Tuning an antibody against a Prauserella GntR-type protein

The target is an HTH gntR-type domain-containing protein from Prauserella: MDHDGPDFVWEQVAADLRADIESGALAPGVRLPSESALASIYGVARGTIGRALLKLKEDGLVVTRFGRGTFVART

The starting antibody Fv, with its heavy (H:) and light (L:) chains each numbered sequentially, is: VH: EVQLVESGGGLVKPGGSLKLSCAASGFKGKTIQESWVRQTPEKRLEWVAMINLFTHQKYYPDSVKGRFTISRDNAKNTLYLQMSSLRSEDTAMYYCARLFASELPWYWGQGTLVTVSA VL: DIQMTQSPASQSASLGESVTITCLASQTVDELLAWYQQKPGKSPQLLIYAIDNLEDGVPSRFSGSGSGTKFSFKISSLQAEDFVSYYCQQLDQNGLTFGGGTKLEIK

The two are predicted to dock like this:
Amino acid sequence: MDHDGPDFVWEQVAADLRADIESGALAPGVRLPSESALASIYGVARGTIGRALLKLKEDGLVVTRFGRGTFVART
Amino acid sequence: EVQLVESGGGLVKPGGSLKLSCAASGFKGKTIQESWVRQTPEKRLEWVAMINLFTHQKYYPDSVKGRFTISRDNAKNTLYLQMSSLRSEDTAMYYCARLFASELPWYWGQGTLVTVSA
Amino acid sequence: DIQMTQSPASQSASLGESVTITCLASQTVDELLAWYQQKPGKSPQLLIYAIDNLEDGVPSRFSGSGSGTKFSFKISSLQAEDFVSYYCQQLDQNGLTFGGGTKLEIK
């Protein structure tokens, strides 16, 4: 929630999750918390989480399994 | 190996002050929330301070609001709890705990004992 | 704040039996619900996170379930080391709250 930062809040969330994926703290194949849970963890609106996850999906870092959730991409 | 080590506990008289520290090492990811949780002699667990490192907001329950202050030294990766106007009911084991976005469980330290008595 | 009402406060059981511990929330709790074991003189240790996921190294006799406002923690085939205390814990945007605890005693 850096409303005064140069990046939108969803971009900051996306960058944070990306760093965890790239460091291995979020391992390939691991299921992410739900959007609702991530909103509570980050203290931001659920729509902000949704936008961040969309970016990570577009970048190939996560995949969505219909009815199952969002997972860190393998490889 | 992930380690959280609390320090700064001790015996203090009512009305006194203490500052607790929690040093962290071995974490691979960034923590999003950090907290101080105490366990009373009756074995109840209650949080007494929380900082969200993403929003920079600090939270306190009414029982300690105005008396306790959470803070952090990012360079030392150390969490602090400044306690003032201490009361006998603040006697407890104080733990630090950290939450990562990648893992829903909190990691806990071993605790530091604070005893407030005349 | 969400209040967590944990029951029972204590429970006696024999080796090999099963026990179930319940936490009731005053409001709907997301998946951010965890169960901890605490041995005397030690800090709480995570057993189950996100309602029903076992932490690495935790025996499969431990399980969690539930949704909404009611959550259950079950120990099947009780072992001697299981006769200690257990706590539920939730996180929401208002803070971190714990159940009152359950002390499990051997008959």

Every structure and outcome here comes from comparing computed models, and none is measured.

How does the H:Q33L variant stack up against the starting design on predicted binding? Ahead of it. In CDR-H1, glutamine hydrogen-bonds to the backbone of the target's I41 (target residues carry no prefix). Leucine instead packs against I41, and a hydrophobic partner plausibly suits that isoleucine better. This variant becomes the incumbent, the design on which further edits are made.

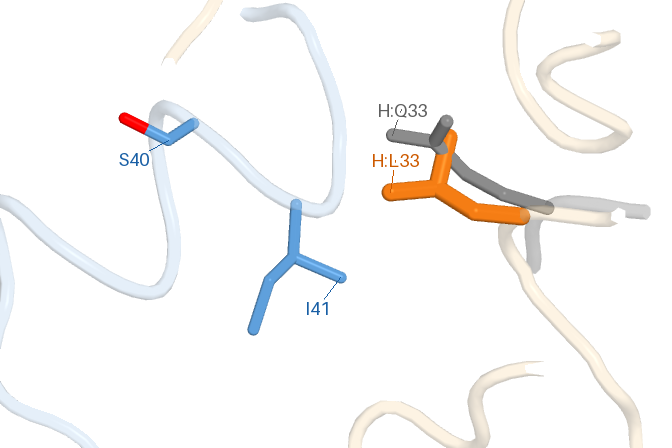
H:Q33L beside target S40 and I41, with the old side chain gray, the new one orange and the target's residues blue. The close-ups each come from a single predicted structure, whose polar contacts are dashed; the discussion ignores those that don't recur across predictions.

Do H:F100G and H:E103K do anything to binding at all? Yes, they are predicted to strengthen it. In CDR-H3, H:E103 only grazes A25, whereas lysine forms salt bridges with D16 and D20. Nearby, H:K30 gains a backbone hydrogen bond to D20, and on the light chain L:E31 gains a salt bridge with R31. Matching the acidic patch is the likely benefit, though H:F100G, which has no steady contact before or after, could help by reshaping the loop. Both edits are kept.

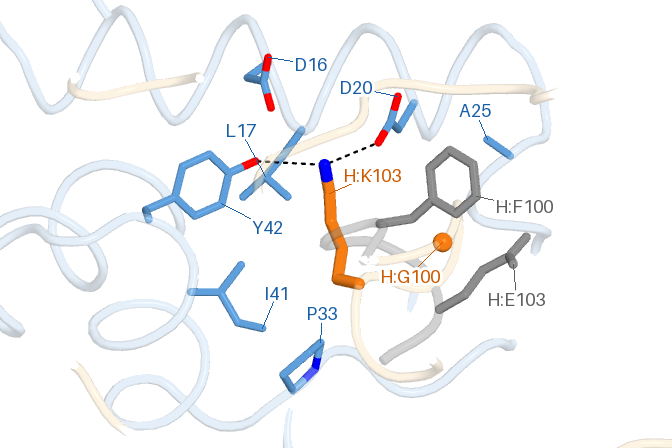
H:E103K and H:F100G, with target residues including D16, D20 and A25.

Which way do H:K30P and L:E31S shift affinity for the target? Downward; predicted affinity drops. Proline in CDR-H1 still rests against D16 but loses the lysine's salt bridge to it and the backbone bond to D20. Serine in CDR-L1 gives up the glutamate's salt bridge with R31 and its bond to the S34 backbone. Each edit removes a complementary charge, so either could be responsible. Neither is kept.

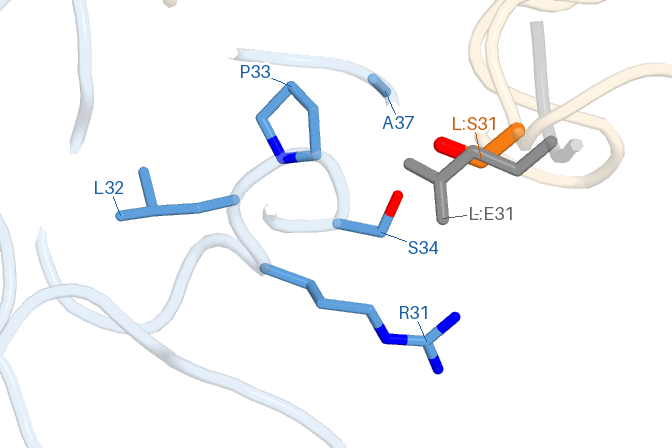
L:E31S near target R31, P33, S34 and A37.

What is the predicted effect of H:F54I, L:D30N and L:L32I on binding? Negative, and strongly so. H:F54 in CDR-H2 nestles among M1, Q12, V13, Y42 and V44, bonding backbone to backbone with M1. Isoleucine retains only Y42. L:N30 loses the aspartate's hydrogen bonds to S34 and S36, while L:I32 preserves the packing against A37 and I41. The pose also shifts. The lost aromatic ring is a likely cause, though it is not tested alone.

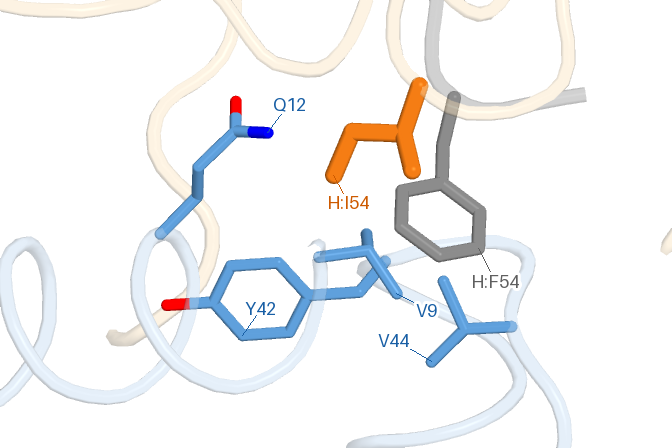
H:F54I with target V9, Q12, Y42 and V44, the old binder overlaid on the new pose.

How does H:S102D compare with the incumbent on modelled binding? Roughly level. This CDR-H3 serine skims L26, and aspartate packs more closely against it. A charged group probably gains little from meeting a leucine, and the serine stays.

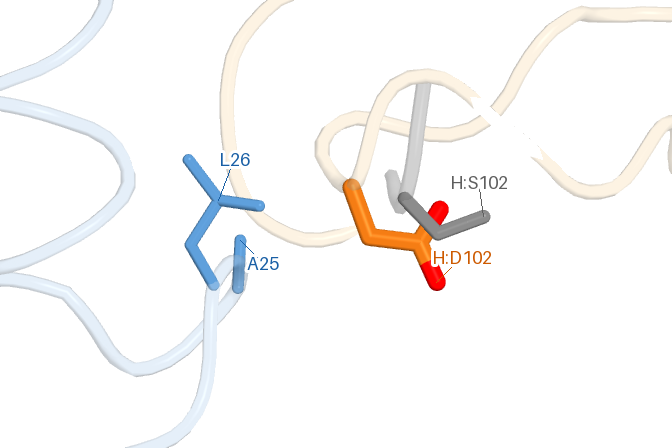
H:S102D beside target A25 and L26.

Do H:N52S, H:L53I and H:F54L change binding at all? Yes, they weaken it greatly in the prediction. H:N52 hydrogen-bonds to the backbones of I41 and Y42, but the shorter serine reaches only Y42. H:I53 loses a faint touch on M1. H:L54 keeps Q12, V13 and Y42 while letting go of M1 and V44, and H:L33 also comes away from I41. Even these conservative edits seem to spoil the fit of CDR-H2 when combined.

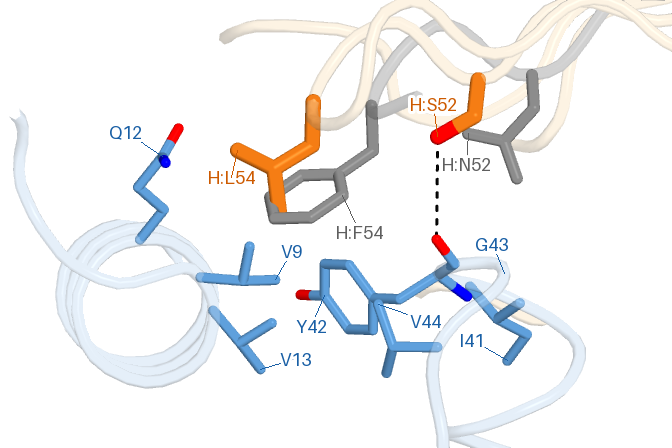
H:F54L and H:N52S, with target residues including Q12, V13, I41, Y42 and V44.

In which direction do L:D30I and L:E31I move affinity? It is expected to fall. The isoleucines find packing, L:I30 against S36 and L:I31 against A37 and S40, but the hydrogen bonds to S34 and S36 and the salt bridge with R31 disappear. L:Q93 also loses its hold on A39 and S40. Hydrophobic contact appears a poor substitute for this whole polar network.

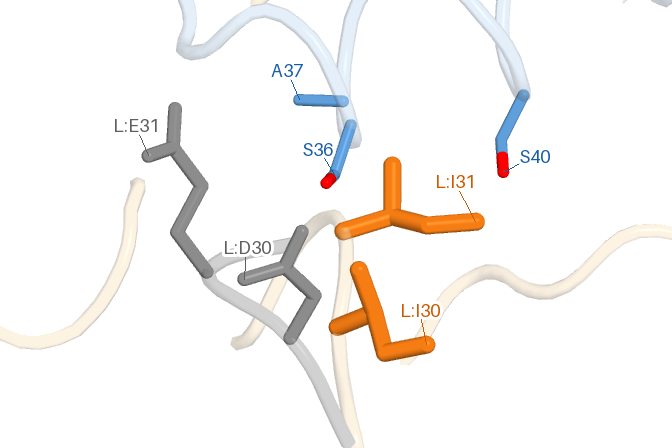
L:D30I and L:E31I with target S36, A37 and S40, the old binder overlaid on the new pose.

What do H:A101M and L:Q93T do to computed binding? Neutral. Alanine in CDR-H3 brushes D20, A25 and L26, while methionine reaches Y42. Threonine in CDR-L3 stays against S40 but drops the glutamine's bond to the A39 backbone. H:K103 loses its salt bridges too, so the new packing may be offsetting polar losses. The incumbent stands.

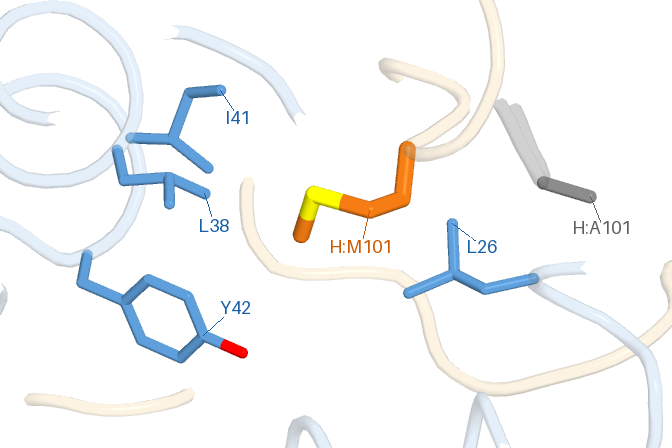
H:A101M with target L26, L38, I41 and Y42, the old binder overlaid on the new pose.

How does H:A101K alone stack up against the incumbent? About level in predicted binding. Where alanine hardly reaches the target, lysine forms salt bridges with D16 and D20. However, H:K103 loses its bridge to D16, and H:K30 loses its packing on D16 and its bond to D20. The lysines seem to compete for the same acidic partners, and the edit is not adopted.

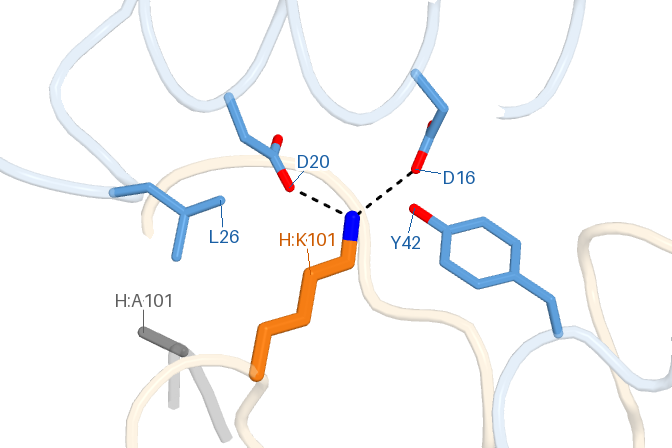
H:A101K with target D16, D20, L26 and Y42, the old binder overlaid on the new pose.

Do H:S102N, H:L104V and L:D30L do anything to binding? Not really; the prediction is neutral. H:N102 improves on the serine's light touch by packing against L26 and P33, while the shorter H:V104 loses P33. L:L30 exchanges hydrogen bonds to S34 and S36 for packing against S36. Gains and losses may cancel, which suggests that the L:D30 bonds are negotiable. None of these edits is carried forward.

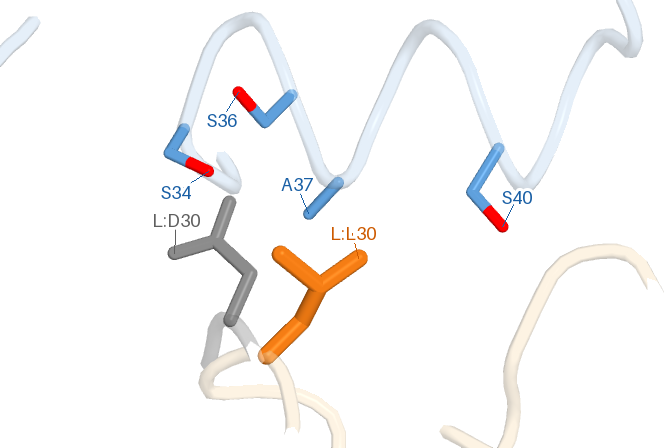
L:D30L near target S34, S36, A37 and S40.

Which way does affinity go with H:F54Y and L:E31T? Sharply downward, by prediction. Tyrosine hydrogen-bonds to D16 but retains only Y42 from the phenylalanine's packing partners, perhaps because its hydroxyl fits poorly in that largely nonpolar site. L:T31 keeps P33 and the S34 backbone bond but loses the salt bridge with R31, which pairs with L:D52 instead. That partial compensation points toward H:F54Y as the costlier edit, without proving it.

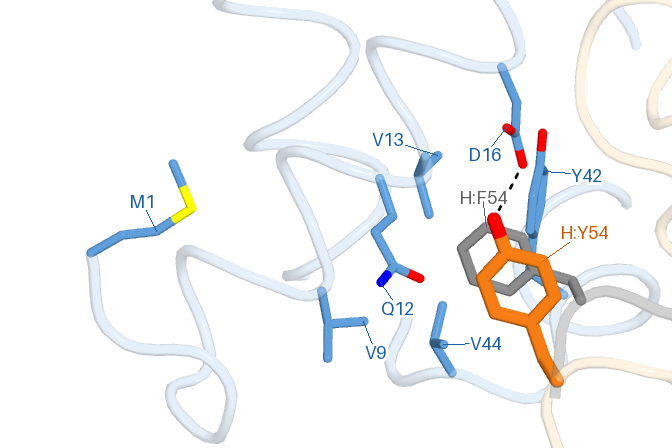
H:F54Y among target residues including M1, V13, D16, Y42 and V44.

What is the modelled effect of H:T55N and H:K103E on binding? Negative. Restoring glutamate removes the salt bridges with D16 and D20 and leaves no steady contact, as one would expect of like charges. In CDR-H2, asparagine loses the threonine's packing against M1 and G43, and the neighbouring H:F54 and H:H56 lose their bonds to M1. Either site could account for the decline.

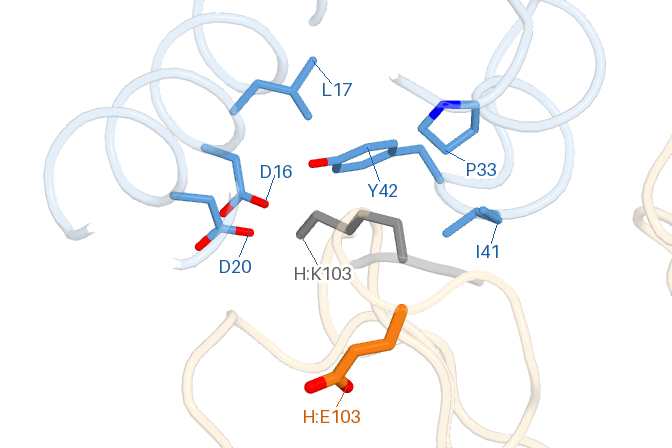
H:K103E with target residues including D16, D20 and Y42.

Where does a variant with H:I32W, H:F54L and H:K103V stand against the incumbent? Far behind on predicted binding. H:I32 in CDR-H1 lies against I41 and Y42, whereas tryptophan leaves I41 and hydrogen-bonds to D16. H:L54 merely grazes Q12 and Y42, and H:V103 cannot form the lysine's salt bridges. The new bond apparently falls well short of replacing both the aromatic packing and the charge pairing.

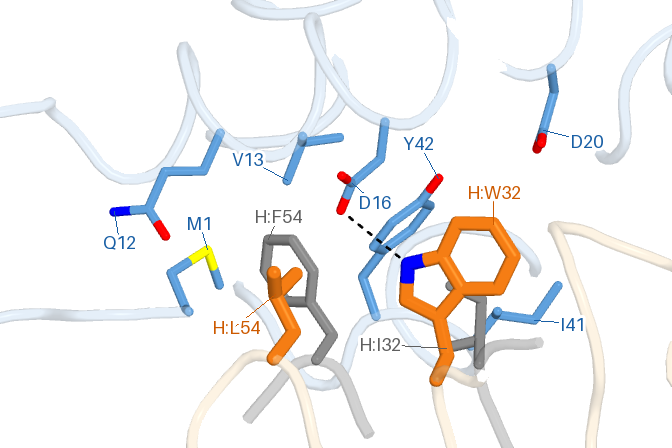
H:F54L and H:I32W, with target residues including Q12, D16, I41 and Y42.

Do H:A101K, L:L91H and L:D92Y together affect binding? Yes, they are predicted to strengthen it. H:K101 bridges to D20 and packs against A25, while H:K103 keeps its own bridges and adds Y42. In CDR-L3, L:H91 remains as peripheral as the leucine was, but L:Y92 turns a faint touch on S40 into packing and a backbone hydrogen bond. Since H:A101K alone is neutral, the gain seems to need the light-chain edits, with L:D92Y the likelier contributor. All three enter the incumbent.

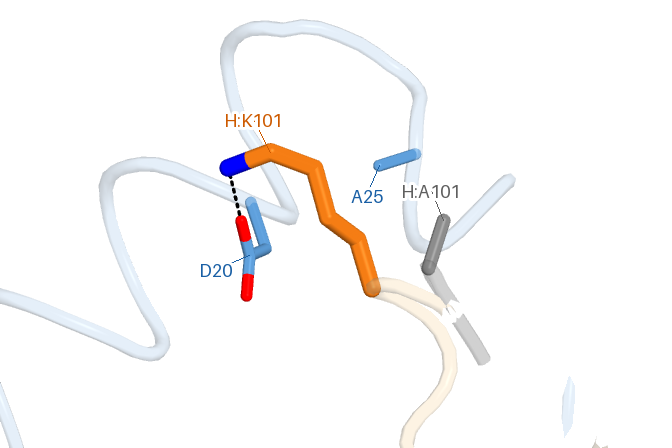
H:A101K beside target D20 and A25.

In which direction does H:L104P shift affinity? Downward in the model. This CDR-H3 leucine packs against P33, while proline only brushes I41. The pose shifts and H:K103 loses its salt bridges, although H:K101 picks up D16. Valine here also lost P33, yet in a neutral variant, so proline's constraint on the backbone may matter more than the missing contact. Leucine stays.

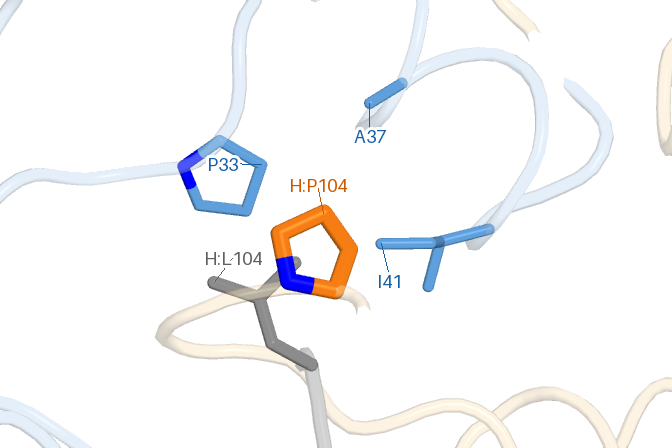
H:L104P near target P33, A37 and I41.

What is the predicted effect of H:L33Y, H:K103L and L:H91V on binding? Negative, by a wide margin. H:Y33 still packs against I41 and adds hydrogen bonds to the S40 and I41 backbones, while L:V91 loses the histidine's slight contact. H:L103 abandons D16, D20, P33 and Y42 for I41, and H:F54 slips off V9 and V44. The lost charge probably hurts, and the bulkier tyrosine may also displace CDR-H2.

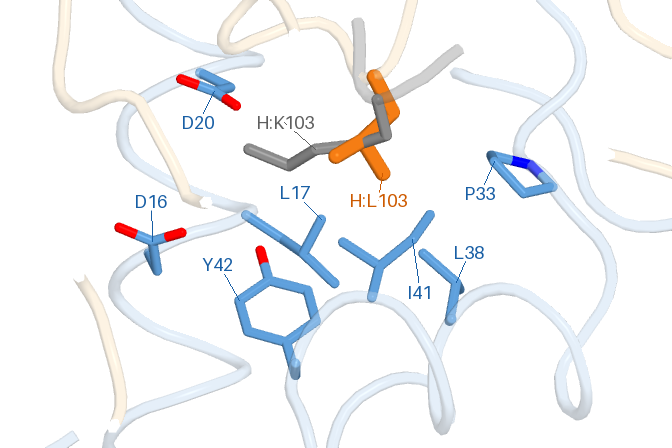
H:K103L with target residues including D16, D20, P33, I41 and Y42.

How do H:N52Y and L:E31D fare against the incumbent on computed binding? Far behind it. Tyrosine trades the asparagine's bonds to the I41 and Y42 backbones for a bond to the S40 backbone and packing along I41, Y42 and G43. Meanwhile H:F54 loses its packing against M1, V9 and V44, perhaps crowded by the new ring. L:D31 keeps its charge but seems too short, scarcely reaching R31 and losing the S34 bond. Both edits are dropped.

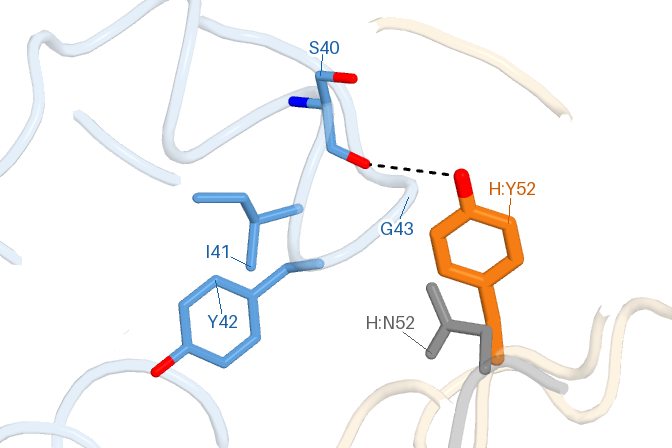
H:N52Y beside target S40, I41, Y42 and G43.

The best design overall carries H:Q33L, H:F100G, H:A101K, H:E103K, L:L91H and L:D92Y. It is predicted to bind far better than the start, and its interface is modelled with confidence.

Its sequence is: VH: EVQLVESGGGLVKPGGSLKLSCAASGFKGKTILESWVRQTPEKRLEWVAMINLFTHQKYYPDSVKGRFTISRDNAKNTLYLQMSSLRSEDTAMYYCARLGKSKLPWYWGQGTLVTVSA VL: DIQMTQSPASQSASLGESVTITCLASQTVDELLAWYQQKPGKSPQLLIYAIDNLEDGVPSRFSGSGSGTKFSFKISSLQAEDFVSYYCQQHYQNGLTFGGGTKLEIK

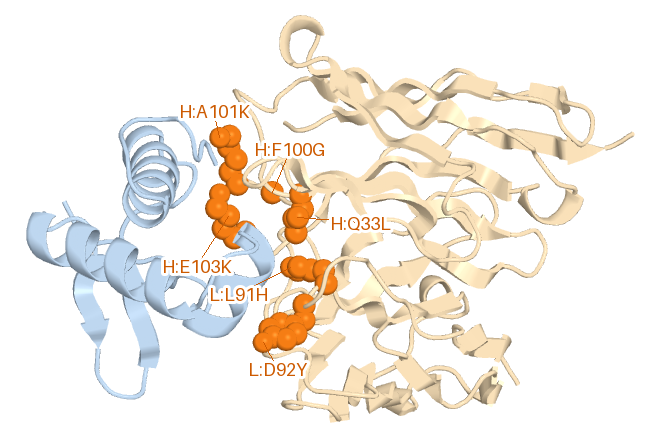
The final complex, with the target pale blue, the binder pale orange and the side chains that differ from the start as orange spheres.

The predictions favor a hydrophobic centre flanked by matched charges. H:I32, H:L33, H:L99 and L:L32 gather around I41, and leucine at H:33 is the one improvement shown in isolation. Beside them, a compact H:N52 bonds to the I41 and Y42 backbones, and H:F54 fills the site formed by M1, V9, Q12, V13, Y42 and V44. Every variant replacing either residue fares far worse, although each also carries other edits.

On the flanks, the models favor lysine at H:103 facing D16 and D20, and a full-length glutamate at L:31 reaching R31 and the S34 backbone. Tyrosine at L:92 appears useful against S40, while H:101, H:102 and L:30 tolerate some variety. The changes to avoid are proline at H:104, removing the charge at H:103 or L:31, and buying new contacts at the expense of the packing around H:F54.